Editing a minibinder against an Allisonella winged helix-turn-helix protein

Target, a winged helix-turn-helix domain-containing protein from Allisonella: MKTKQEQLYDLLCGDPHISNNEAAELLNISPGCARATKHKLAKKGLIKIVSPQEVEILEPYPETEPAGGTTLLKMEIYAEMVQTYMEDFREQTTFQDRLTVGREIRRVLDHM

Starting minibinder, 82 residues: SLVDELLDEVVVVLIMAMMDALESGEAPLSHAEYRRAVKKKIKDADKLSPKERKVFDKEVNSLITKTIKIAKILAARKKAKQ

Backbone model:
Amino acid sequence: MKTKQEQLYDLLCGDPHISNNEAAELLNISPGCARATKHKLAKKGLIKIVSPQEVEILEPYPETEPAGGTTLLKMEIYAEMVQTYMEDFREQTTFQDRLTVGREIRRVLDHM
Amino acid sequence: SLVDELLDEVVVVLIMAMMDALESGEAPLSHAEYRRAVKKKIKDADKLSPKERKVFDKEVNSLITKTIKIAKILAARKKAKQ
């Protein structure tokens, strides 16, 4: 279950120009709470507030509950798969062939 | 769909940026640096409808987050082998 802070972060990633009123409506919180939560994200260094209607995403949201060693092993396997595809990617000479390898990498990332 | 096609191109951009950073030995790229690279290279995103653009932006940020996770693992592996 995502906290309101993480839910706001996700909304800002999807729409960096979302207003406090719109975010508040989507999250079922007050506009004041939405504003305060945005400032908490900025204080943590996860976003930069560029203007009242624009943020820049700076850092990924910290994971809330990855499984222990099993999750780390999965991530190591995914990293090795991506590294192998990167070697293939480097050898391609056309954009279309690079795009084909990129699709395989995207499939790996989608499983993460 | 146009969104899916653009996301495949986004992955190409992210992977090239990651490869360059790993090979040069430079500091890992930030989320903002990856996003700037995507914005610079993926101009056809301006053709998306407002609804499609929201989906695209959300997926781009997810892909960047996952790329950063992979980059940290690969950088750590490279350092351990030195």

The site was mostly helical. Binder helix 1 lay along target M86, F89, L99 and I105, with acidic side chains meeting R90, R103 and R106. Binder helix 4 covered target M75 through Q83, plus L109 and M112, while helix 2 reached the strand at I57. All structures and binding effects here were computed and would still need testing in the lab.

Each mutant was built on the current lead and compared with it. Its edits, always on the binder, were carried forward only where stated.

The first mutant combined E23D, A27P and T65K, and the predicted effect was positive. In helix 4, T65 had only grazed target P60, whereas the longer, charged lysine formed a salt bridge with target D10. D23 preserved the bridge to target R90, and loop position 27 stayed off the interface. The new charge pair was a plausible cause, though not isolated. This became the current lead.

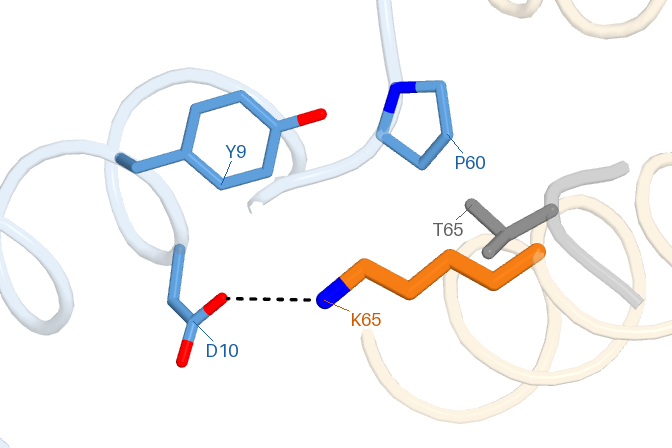
T65K with target Y9, D10 and P60, showing the old side chain in gray, the new one in orange and target residues in blue. Only one of the repeated predictions is pictured each time, with dashes for its possible hydrogen bonds; the text follows the consensus of the predictions, so the two can differ.

M19F, N61I and K66L had a strongly negative predicted effect. M19 had rested on target M86, F89 and R90, and N61 on C13. K66 had lain against target L109 and M112 and hydrogen-bonded to the L109 backbone, which a leucine side chain cannot do. No reliable binding arrangement emerged.

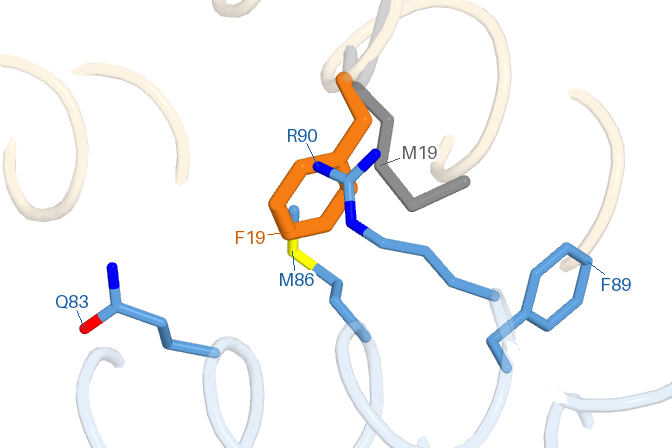
M19F laid onto the earlier pose, with target Q83, M86, F89 and R90.

For M19I, L63I and K66Y, the prediction was also sharply negative, with the binder's placement uncertain. Tyrosine replaced the lysine's charged tip, while isoleucines put branching near the backbone at position 19 and at 63, which had contacted target L109. Any of these might have spoiled the fit.

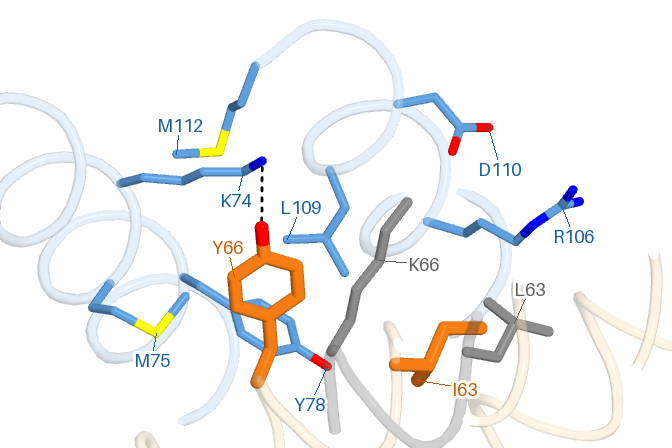
K66Y and L63I with target residues including Y78, L109 and M112.

V12I, M19L and D57M together were predicted to be neutral. I12 still met target F89 and L99, and L19 kept M86 and R90 but lost F89. Binder D57 had only brushed target G14, and E9 lost its contact with target F95. These conservative hydrophobic swaps in helix 1 seemed tolerable.

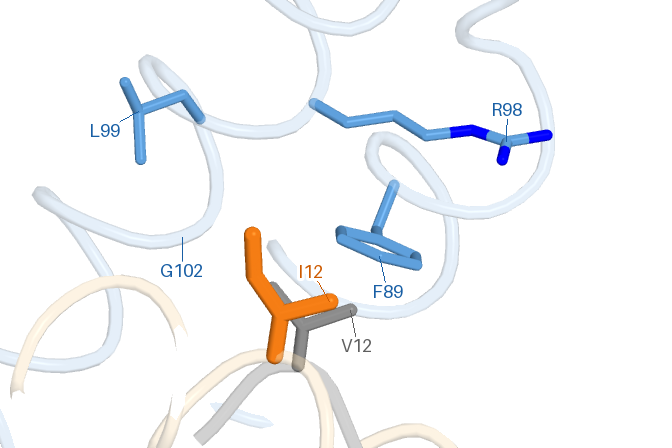
V12I with target F89, R98, L99 and G102.

Next came I15V, S30E and I70R, with a large negative predicted effect and no dependable pose. I70 had nestled among target Y78, A79, V82 and M112, a nonpolar patch where a charge would probably be costly. Valine also shortened the side chain facing target I105, while loop residue S30 had been peripheral.

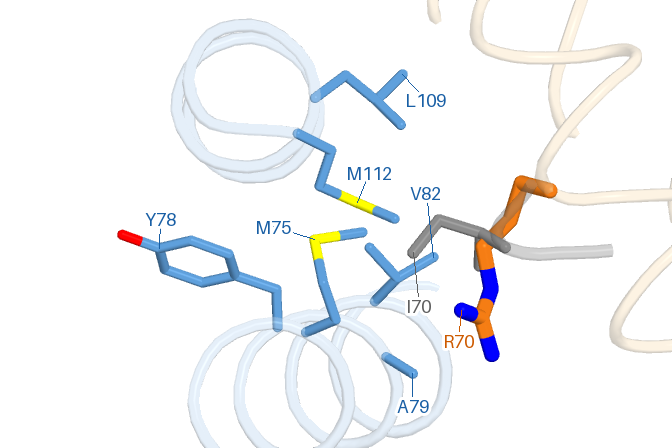
I70R with target M75, Y78, A79, V82, L109 and M112.

D23A, A71S and R77K came out negative in the prediction. Alanine removed the salt bridge to target R90. R77 in helix 4 had bridged target E76 and E80 and bonded to the E76 backbone, but lysine, with fewer hydrogen-bond donors, hardly reached them. Position 71 made no lasting contact, and helix 1 lost some packing.

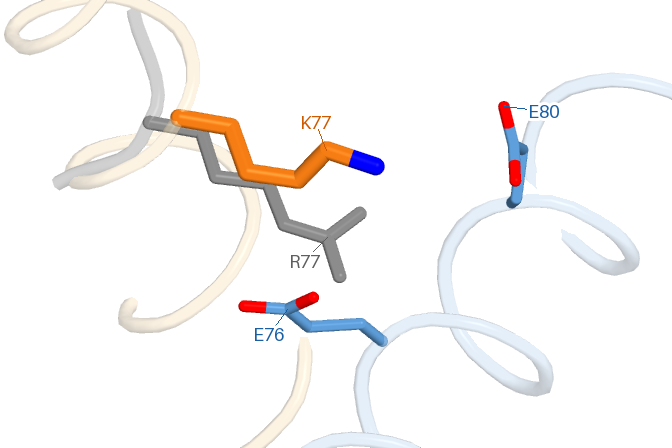
R77K with target E76 and E80, the old binder laid onto the new pose.

With L29N and E59R the predicted effect was positive, and this mutant became the current lead. The contacts did not explain it: loop position 29 stayed clear of the target, and R59 brought a like charge near target R106.

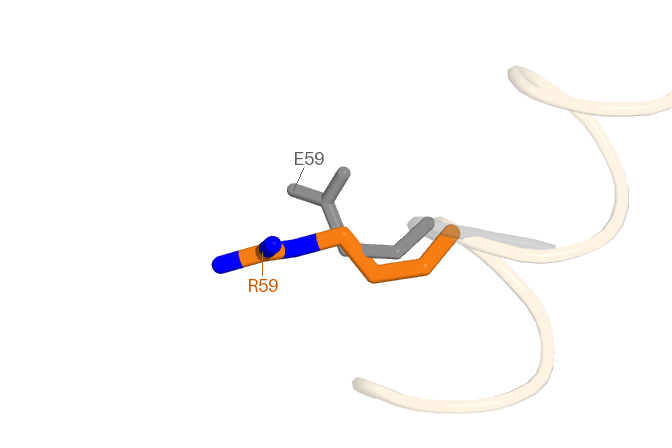
E59R, with no target residue close enough to draw.

V11D, S30R and K66D produced a heavily negative prediction, without a trustworthy complex. V11 had fitted against target G102, I105 and R106, where aspartate would likely be partly buried. At binder 66, the short acid could replace neither lysine's reach nor its hydrogen bond.

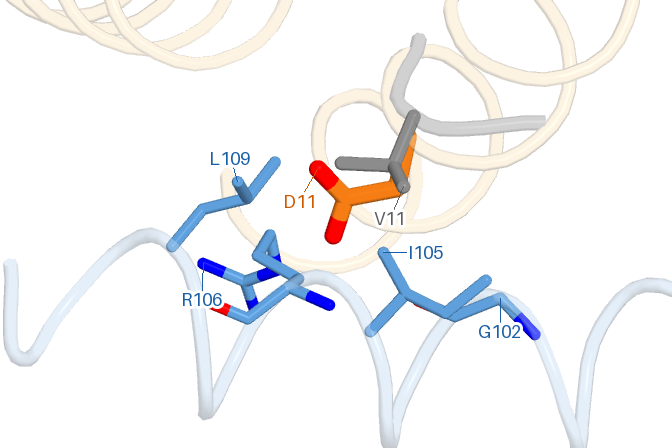
V11D laid onto the earlier pose, with target G102, I105, R106 and L109.

The predicted effect of S30T and K66W was strongly negative too, again leaving the pose unresolved. Since S30 had no stable target contact, suspicion fell on the bulky tryptophan replacing lysine beside target L109 and M112.

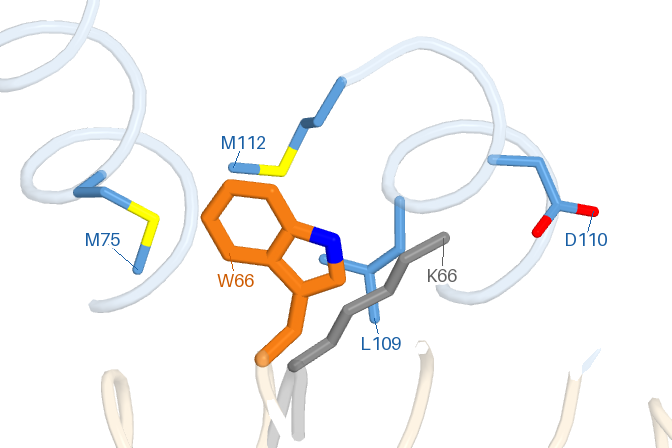
K66W with target M75, L109, D110 and M112.

Pairing D23E with K69A gave a negative predicted effect. E23 still bridged target R90, but alanine in helix 4 gave up the salt bridge to target E63 and most of the packing on M75, making it the likelier cause.

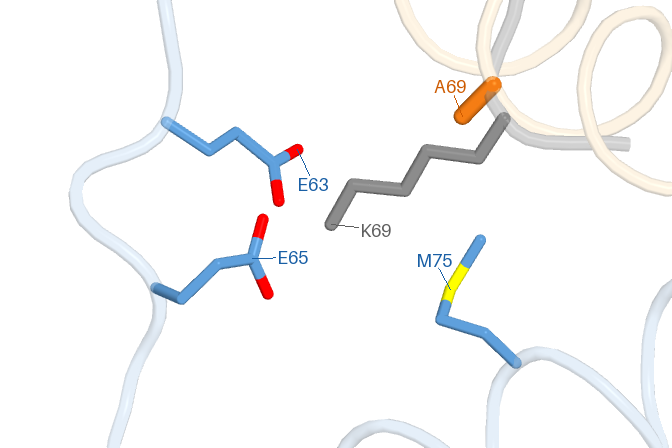
K69A with target E63, E65 and M75.

M16E and H31Y left the prediction essentially unchanged. E16 lay on target F89 as methionine had. In helix 2, the larger tyrosine turned glancing contacts into packing on target I57, E59 and P60, yet the added contact brought no net gain.

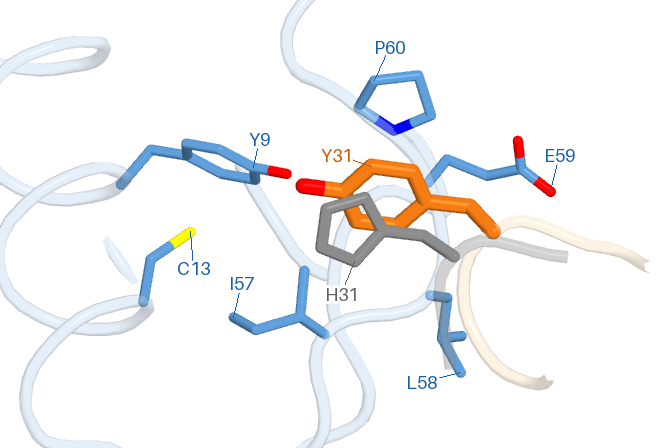
H31Y with target residues including I57, E59 and P60.

For M19Q, S30T and K69A, the computed effect was negative. Q19 hydrogen-bonded to the backbone of target M86 but lost F89, and T30 merely skimmed target L58. A69 again let go of target E63 and loosened on M75, so the glutamine could not be blamed alone.

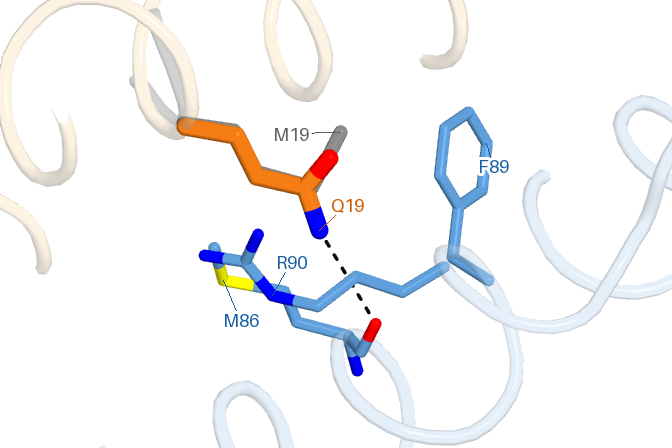
M19Q with target M86, F89 and R90.

N29P, S30T and K69P had a roughly neutral predicted effect. Neither loop residue engaged the target. P69 lost the bridge to target E63 but still packed on M75, suggesting that this packing mattered more than the charge pair. Binder D4 also lost its bridge to target R106. The tolerance of S30T here strengthened the case against K66W.

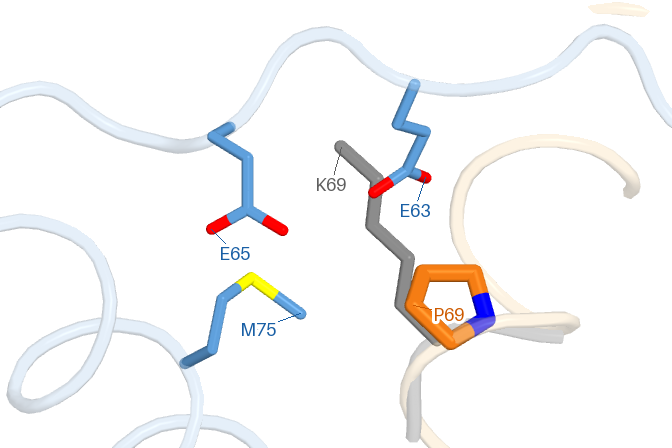
K69P with target E63, E65 and M75.

The mutant with L7A, V12S and L74N was strongly negative in the prediction and could not be reliably placed. L7 had leaned on target R106, V12 on F89 and L99, and L74 on A79, Q83 and M86. Smaller or polar replacements probably stripped too much hydrophobic surface from both helices.

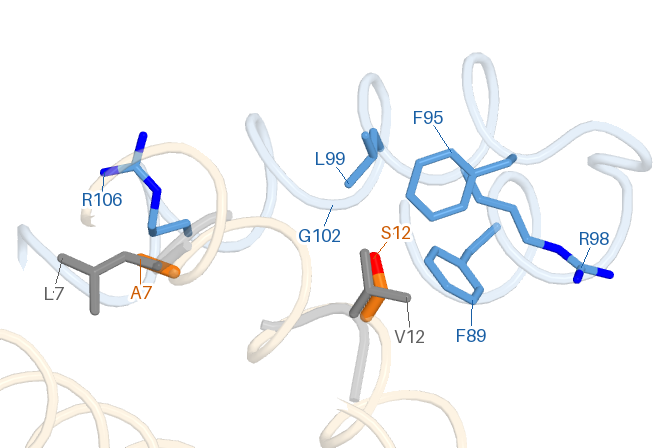
V12S and L7A with target residues including F89, L99 and R106.

D8S, S30P and A32M shifted the prediction in the negative direction. D8 had paired with target R103 and R106, whereas neutral serine managed only a hydrogen bond to R106. P30 and M32 offered little contact, and binder R77 lost its bridge to target E80. Weaker charge pairing was a reasonable explanation.

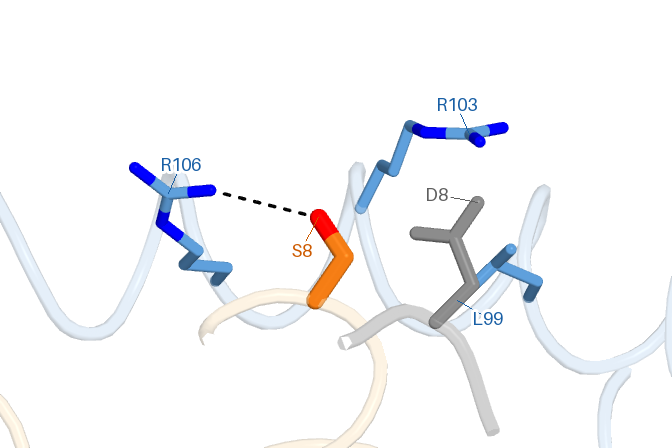
D8S with target L99, R103 and R106.

M16E, R35Q and V60A had a positive predicted effect and gave a new current lead. In helix 2, R35 had scarcely met target C13, while Q35 settled against I57. E16 stayed on target F89, which binder I15 now also contacted, and position 60 remained off the interface. Because M16E had appeared in a neutral mutant, Q35 was a tempting but unproven explanation.

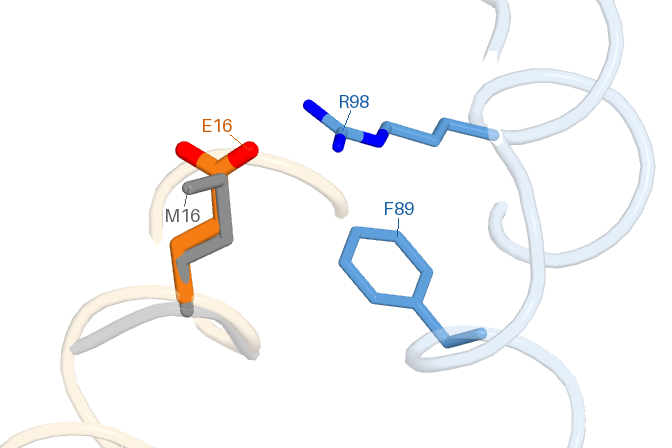
M16E with target F89 and R98.

Combining M19Q, D23L and R77Y made the predicted effect strongly negative. Q19 again traded target F89 for a backbone bond to M86, and L23 could not pair with R90. Y77 abandoned arginine's links to target E76, E80 and Q83. New binder contacts with target C13 apparently did not compensate.

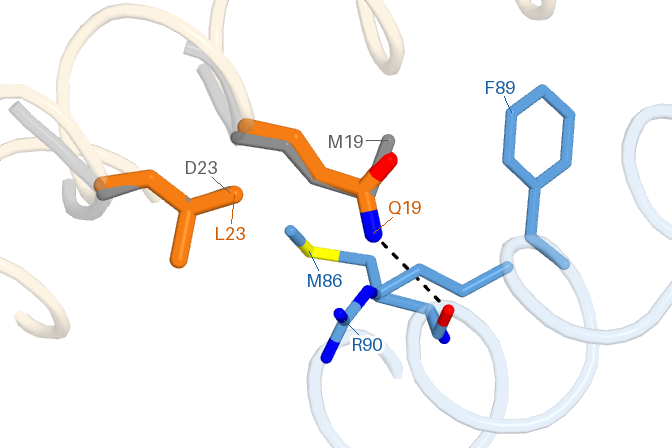
M19Q and D23L with target M86, F89 and R90.

A32W with D57Y made little predicted difference. A32 had packed on target E56 and shared a backbone hydrogen bond with I57, while tryptophan rested on P16 instead, perhaps an even exchange. Y57, like the aspartate, only grazed target G14.

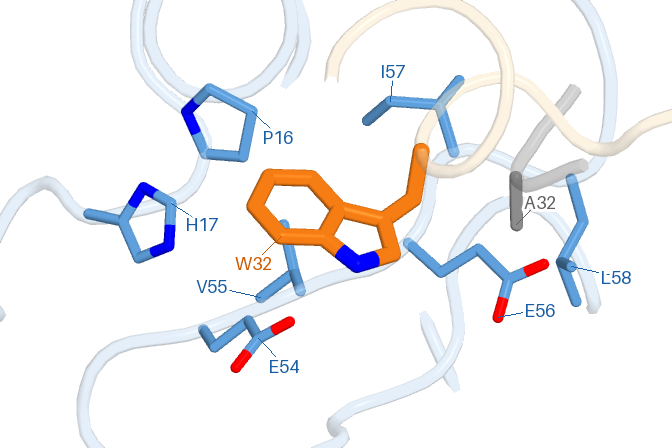
A32W with target residues including P16, E56 and I57.

D23E, I73K and R77Y had a large negative predicted effect, with no convincing pose. Glutamate at 23 had reached target R90 before, so the helix 4 edits looked more suspect. Lysine put a charge where I73 had covered target M75 and A79, and tyrosine again removed the arginine facing E76 and E80.

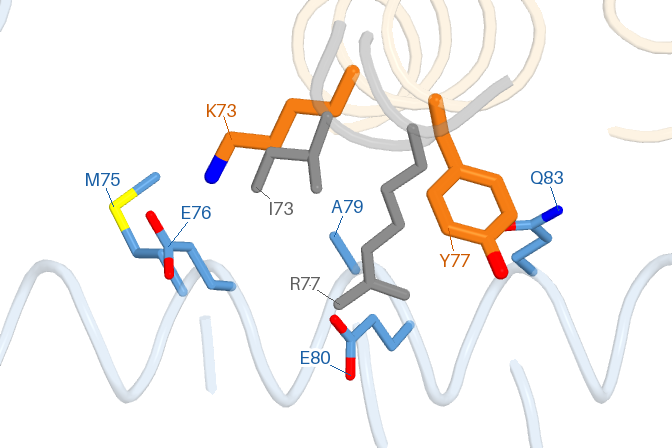
R77Y and I73K with target M75, E76, A79, E80 and Q83.

The best design overall carried M16E, E23D, A27P, L29N, R35Q, E59R, V60A and T65K. It had a confidently modelled interface and a strongly positive predicted effect relative to the start.

Final sequence: SLVDELLDEVVVVLIEAMMDALDSGEPPNSHAEYQRAVKKKIKDADKLSPKERKVFDKRANSLIKKTIKIAKILAARKKAKQ

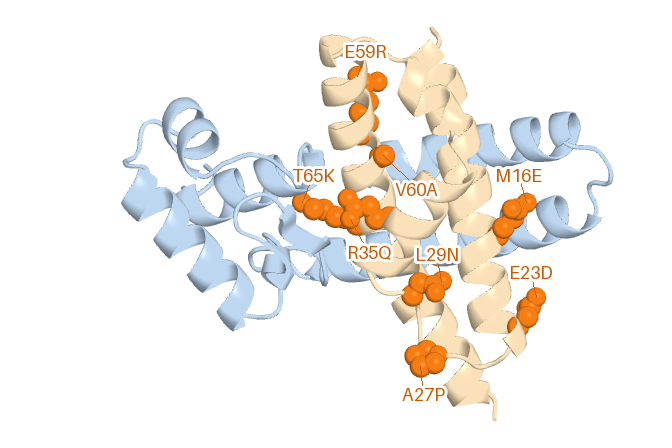
The final complex, with the target pale blue, the binder pale orange and side chains that differ from the start as orange spheres.

Although edits were always tested in groups, the predictions favored two hydrophobic helix faces. Binder L7, V11, V12, I15 and M19 covered the target from M86 to R106, with isoleucine tolerated at 12 and leucine at 19. Binder I70, I73 and L74 covered the patch around target A79. Mutants that put charged or polar residues at 11, 12, 19, 70, 73 or 74 all fared worse.

Around that core, the predictions favored acids at binder 8 and 23 for target R103, R106 and R90, and arginine at 77 for target E76 and E80. Every mutant replacing K66 did much worse, so its long chain and bond to the target L109 backbone looked worth keeping. Position 69 seemed to need enough side chain to meet target M75, making alanine a poor bet. K65 near target D10 and Q35 on I57 accompanied predicted gains, while mutants with large aromatics at binder 31, 32 and 57 showed none.